# Side-chain substitutions in an antibody Fv against arginine decarboxylase

The target is an arginine decarboxylase from Halobacteriales, or possibly one domain of it.

Target sequence: MGTIRIVTGTGHGPTPTAAYDAALAEAGVHNYNLVTLSSVIPADATIERVGTAPDLGPAGHGQYVVQAAETTADGEAAAAIGWTREADGPGIFYEVSGSNERRVREDIEAGLASGRDLREWEFGDDHVALETARTTENDDEYTSAIVLAVYGRTHTLIE

Starting Fv sequence: VH: QVQLVQSGAEVKKPGASVKVSCKASGYTFTINQIHWVRQAPGQGLEWMGYIFLKSGNTKYAQNFQDRVTMTRDTSISTAYMELSRLRSDDTAVYYCARLDRALPSNSFAYWGQGTTVTVSS VL: DIVMSQSPSSLSASVGDRVTITCKSSQSLSEGSIEWYDFAWYQQKPGKSPKLLIYWHDRLASGVPDRFSGSGSGTDFTLTISSLQPEDFATYYCQQVLNGRTFGQGTKLEIK

The site comprises a helical face from Arg105 to Arg116, an acidic loop from Glu120 to Asp126 and the strand that follows, together with Arg49 and the region around Ala87. Binder residues are marked HC (heavy chain) or LC (light chain), and unmarked residues belong to the target. Numbering is sequential along each chain shown. All structures and effects on binding come from a model's assessment of the interface, and none is measured.

## Round 1: HC F52Y/LC D58E

In the starting design, HC Phe52 rests against Glu122, and LC Asp58 forms a salt bridge with Arg105. Where these substitutions are made, predicted affinity climbs, and the variant becomes the working design. HC Tyr52 additionally reaches Ala87 and Gly124, while LC Glu58 keeps the bridge. Broader loop coverage may explain the gain, although neither substitution is isolated.

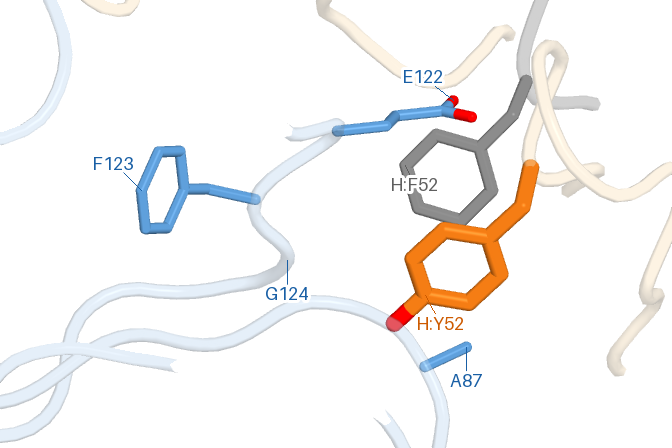
HC F52Y beside Ala87, Glu122 and Gly124, with the old side chain gray, the new one orange and target residues blue. Only one of the repeated predictions is pictured each time, with dashes for its possible hydrogen bonds; the text follows the consensus of the predictions, so the two can differ.

## Round 2: LC W36K/R101F

LC Trp36 lies across Arg105, Val128 and Leu130, and LC Arg101 pairs with Asp125. The affinity prediction comes back sharply down, and the pair is dropped. The model cannot place this variant reliably, plausibly because a broad nonpolar contact and a salt bridge disappear together.

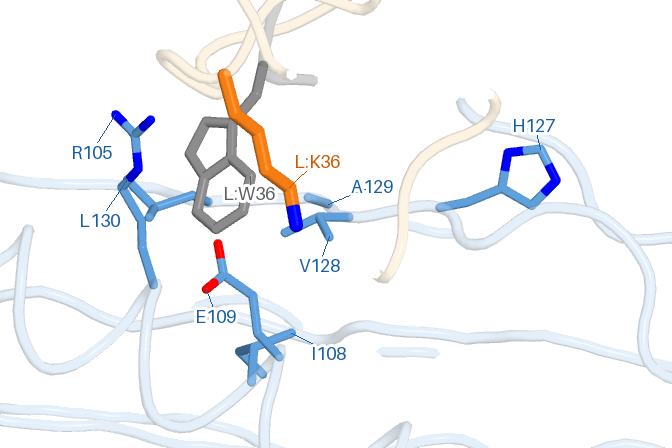
LC W36K, overlaid on the earlier design's pose, near Arg105, Val128 and Leu130.

## Round 3: HC L53I/LC E58D

HC Leu53 hydrogen-bonds to Glu122 through its backbone, and LC Glu58 pairs with Arg105. In this variant, predicted recognition improves over the working design, and both substitutions are kept. Both contacts persist, while HC Ile31 gains packing against Trp121 and Glu122, and HC Gln33 adds a bond to Glu122. The β-branched isoleucine may help indirectly by settling its neighbours.

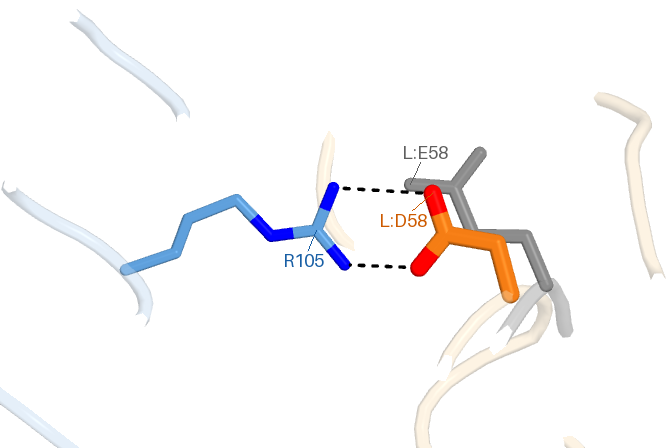
LC E58D beside Arg105.

## Round 4: HC K54Y/LC W56N

HC Lys54 forms a salt bridge with Glu86 and hydrogen bonds with Glu120 and Glu122, while LC Trp56 covers Val128. With these substitutions, modelled affinity falls steeply, so the working design stands. No dependable pose emerges. Either the bulky tyrosine or the loss of aromatic cover on Val128 could be responsible.

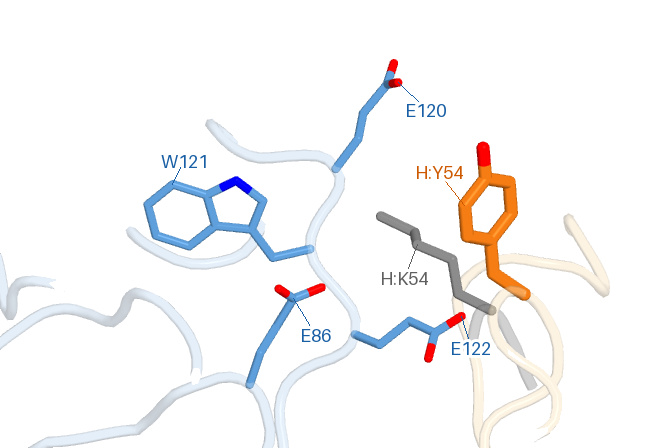
HC K54Y near Glu86, Glu120 and Glu122.

## Round 5: HC Y52P/LC E31Y

HC Tyr52 contacts Ala87, Glu122 and Gly124, and LC Glu31 forms a salt bridge with Arg49. The computed affinity is essentially flat, and the pair is not adopted. HC Pro52 retains only Ala87, and LC Tyr31 leans on Arg49 without pairing charges. New bonds from HC Arg101 to the Arg119 and Trp121 backbones may offset the losses.

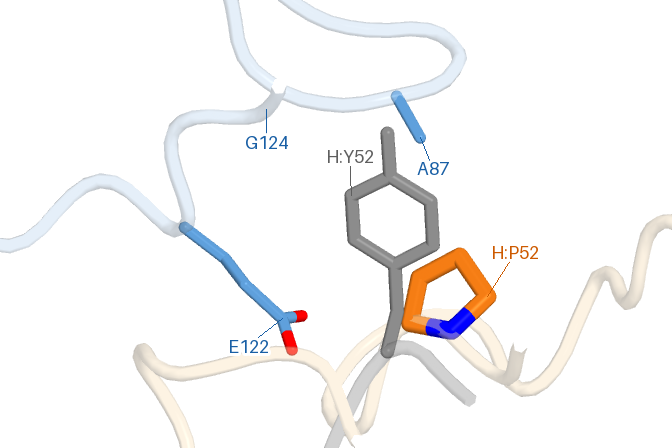
HC Y52P with Ala87, Glu122 and Gly124.

## Round 6: HC I31S/Q33E

HC Ile31 sits against Trp121 and Glu122, and HC Gln33 hydrogen-bonds to Glu122 and the Phe123 backbone. Predicted recognition is far poorer than in the working design, which is retained. The binding geometry is uncertain, but glutamate would replace a hydrogen-bond donor with a negative charge beside an acidic loop, and serine offers less packing surface.

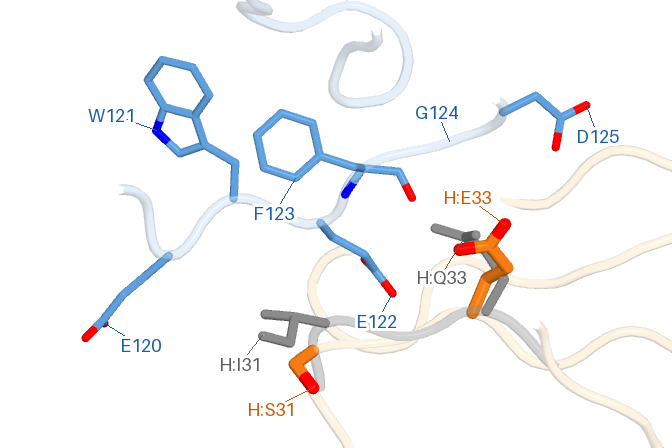
HC I31S/Q33E along the loop from Glu120 to Asp125.

## Round 7: HC L99R/P104N

HC Leu99 only grazes Asp125, and HC Pro104 rests on Glu109. Where both are replaced, expected affinity drops heavily, and the variant is set aside. HC Arg99 nonetheless gains a salt bridge to Asp125, and HC Asn104 bonds to Arg116 and the Glu109 backbone. Packing lost elsewhere, on Arg116, Asp126 and Ala129, may outweigh these polar gains.

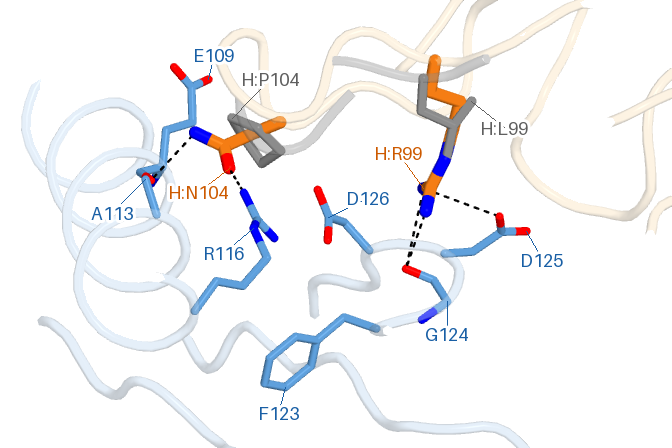
HC L99R/P104N among Glu109, Arg116, Gly124 and Asp125.

## Round 8: HC Y52F/L99K

HC Tyr52 spans Ala87, Glu122 and Gly124, while HC Leu99 has marginal contact with Asp125. The affinity prediction is down, and neither substitution is kept. HC Phe52 preserves the ring's contacts, and HC Lys99 pairs with Asp125. As in round 7, HC Asn106 loses its packing on Asp126, suggesting that a long cation at HC 99 disturbs CDR-H3.

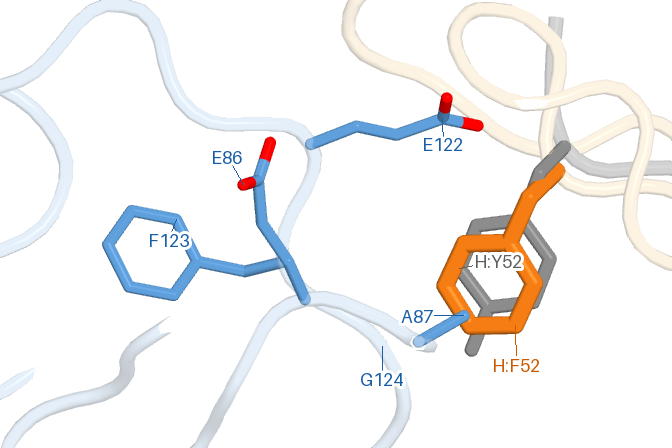
HC Y52F near Ala87, Glu122 and Gly124.

## Round 9: HC R101G/LC E31D

HC Arg101 lies against Arg116 despite their like charges and bonds to it through its own backbone, while LC Glu31 pairs with Arg49. Modelled recognition is much poorer, leaving the working design unchanged. No pose is trustworthy. Glycine may loosen CDR-H3, and the shorter aspartate may reach Arg49 less easily.

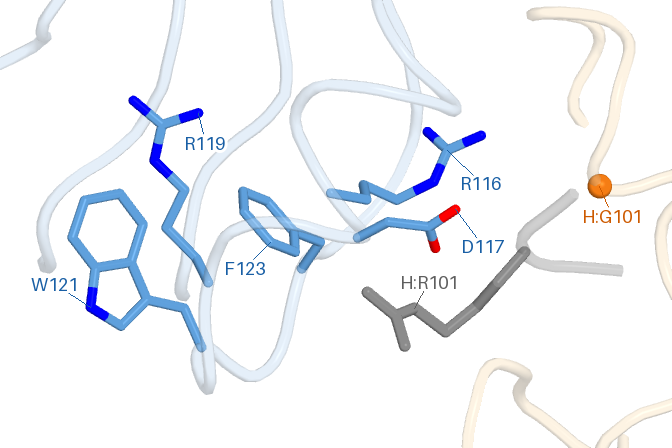
HC R101G beside Arg116, Trp121 and Phe123.

## Round 10: HC N57I/LC E31Q

HC Asn57 scarcely reaches Ala87, and LC Glu31 holds its salt bridge with Arg49. With this pair, predicted affinity rises, and both substitutions are carried forward. HC Ile57 now packs against Ala87, while LC Gln31 lies along Arg49 and hydrogen-bonds to it. A nonpolar partner probably suits the alanine methyl group, although the two contributions cannot be separated.

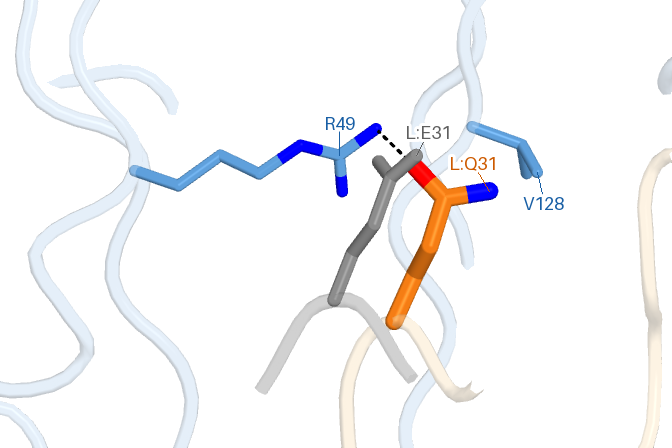
LC E31Q with Arg49 and Val128.

## Round 11: HC N106R/LC V97L

HC Asn106 contacts Asp125 and bonds to the Asp126 backbone, while LC Val97 brushes Asp125. Computed affinity is far down, and the pair is discarded. HC Arg106 forms a salt bridge with Asp125, but LC Leu97 finds no stable partner, the Fv shifts, and contacts with Glu122 are lost. The larger side chains may push the binder out of register.

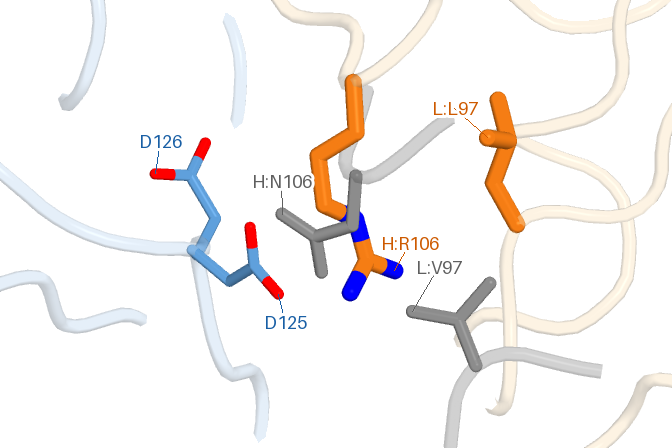
HC N106R/LC V97L beside Asp125 and Asp126.

## Round 12: HC P104F

HC Pro104 touches only Glu109. In the P104F variant, predicted recognition is better than in the working design, and the substitution is adopted. The ring contacts Ile108, Glu109, Leu112, Asp126 and Val128, and the HC Ser105 backbone gains a bond to Asp126. The gain belongs to this substitution alone, probably because phenylalanine fills a partly hydrophobic groove between helix and strand.

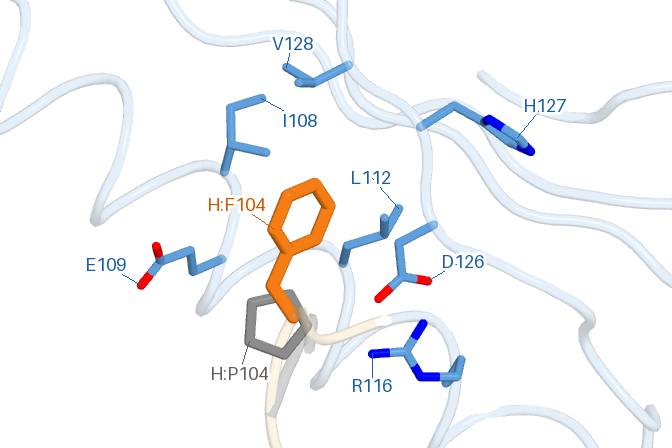
HC P104F among Ile108, Glu109, Leu112, Asp126 and Val128.

## Round 13: HC S55E/F104Y

HC Ser55 lightly touches Glu122, and HC Phe104 occupies the groove. Where these substitutions are made, expected affinity declines, and the working design stays. HC Glu55 remains peripheral. HC Tyr104 keeps the packing and bonds to the His127 and Val128 backbones, but HC Ser105 loses its bond to Asp126. Burying the hydroxyl may cost more than it returns.

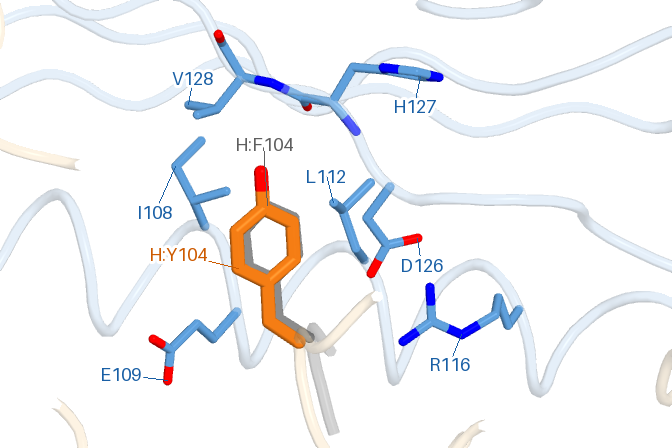
HC F104Y near Leu112, Asp126, His127 and Val128.

## Round 14: HC K54S/S55E

HC Lys54 engages Glu86, Glu120 and Glu122, while HC Ser55 just reaches Glu122. The affinity prediction is about level, and the pair is not taken up. HC Ser54 loses the Glu86 bridge but keeps the backbone bond to Glu122 and adds a side-chain bond. Lysine therefore seems replaceable, and the apparent tolerance of HC Glu55 points toward tyrosine as the liability in round 13.

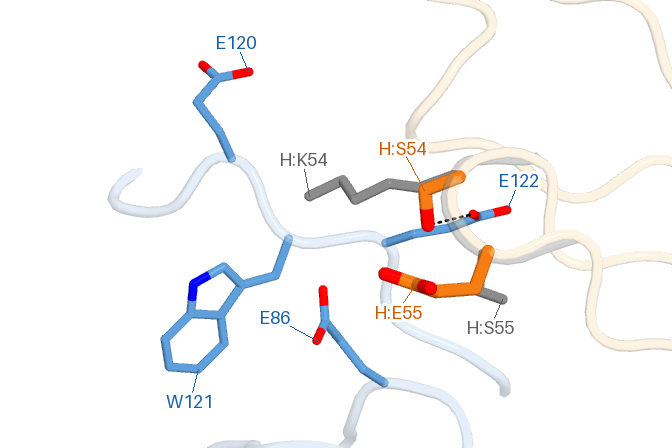
HC K54S/S55E beside Glu86, Glu120 and Glu122.

## Round 15: HC I31M/Q33K

HC Ile31 lies along Glu120, Trp121 and Glu122, and HC Gln33 bonds to Glu122 and Phe123. Modelled recognition is poorer than in the working design, so neither change is retained. HC Met31 loses Glu122, and HC Lys33 trades the amide's hydrogen bonds for a salt bridge with Asp125. Taken with round 6, this suggests that a neutral amide fits better than either charge.

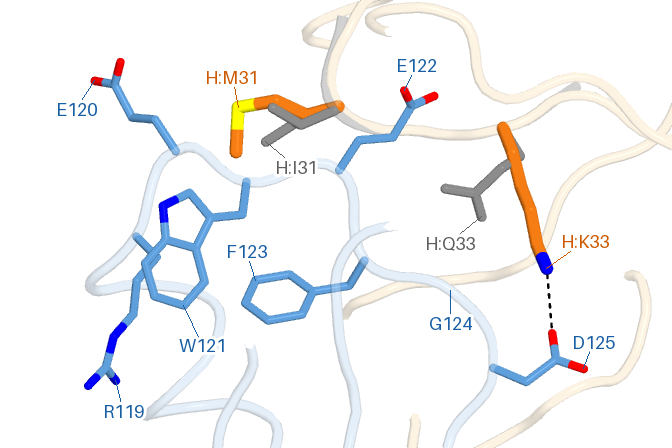
HC I31M/Q33K with Trp121, Glu122, Phe123 and Asp125.

## Round 16: HC R101G/LC R59K

HC Arg101 bonds to Arg116 and the Phe123 and Gly124 backbones, and LC Arg59 pairs with Glu109. With both replaced, predicted affinity falls sharply, and the variant is rejected. LC Lys59 preserves the bridge, whereas HC Gly101 hardly meets Arg116, and HC Ile31 and HC Leu103 lose contacts. As in round 9, glycine is a likely cause, though it is never tested alone.

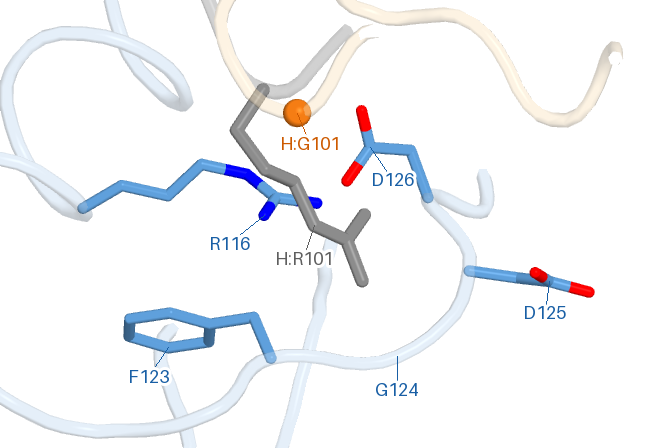
HC R101G near Arg116, Phe123 and Gly124.

## The resulting design

The best design is that of round 12, which carries HC F52Y/L53I/N57I/P104F and LC E31Q. Its interface is modelled with confidence, and its predicted binding is far better than that of the starting Fv.

Final sequence: VH: QVQLVQSGAEVKKPGASVKVSCKASGYTFTINQIHWVRQAPGQGLEWMGYIYIKSGITKYAQNFQDRVTMTRDTSISTAYMELSRLRSDDTAVYYCARLDRALFSNSFAYWGQGTTVTVSS VL: DIVMSQSPSSLSASVGDRVTITCKSSQSLSQGSIEWYDFAWYQQKPGKSPKLLIYWHDRLASGVPDRFSGSGSGTDFTLTISSLQPEDFATYYCQQVLNGRTFGQGTKLEIK

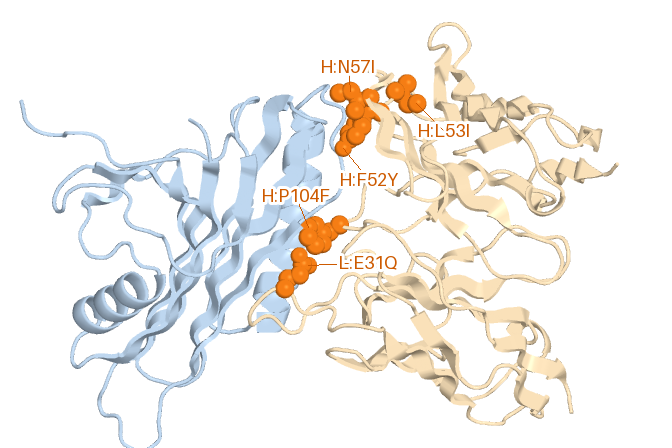
The whole final complex, with the target pale blue, the binder pale orange and side chains that differ from the start as orange spheres.

## What the target asks of a binder

The predictions favor a nonpolar aromatic ring at HC 104, between Ile108, Leu112 and Val128. Along the acidic loop they favor hydrogen bonding, much of it to backbone, from HC Gln33, HC Arg101 and HC Asn106. Packing by HC Ile31, HC Tyr52 and HC Ile57 supports this network, although HC 52 and HC 54 appear to allow some variation. On the light chain, the favored arrangement keeps LC Trp36 and LC Trp56 over Val128, an acid at LC 58 for Arg105, and cations at LC 59 and LC 101 for Glu109 and Asp125.

The predictions disfavor variants that remove either tryptophan, put glycine at HC 101 or place a charge at HC 33, though each inference rests on paired substitutions. They also caution against simply matching the loop's negative charge: every variant that adds a salt bridge to Asp125, from HC 33, HC 99 or HC 106, loses existing contacts and is predicted to bind less well.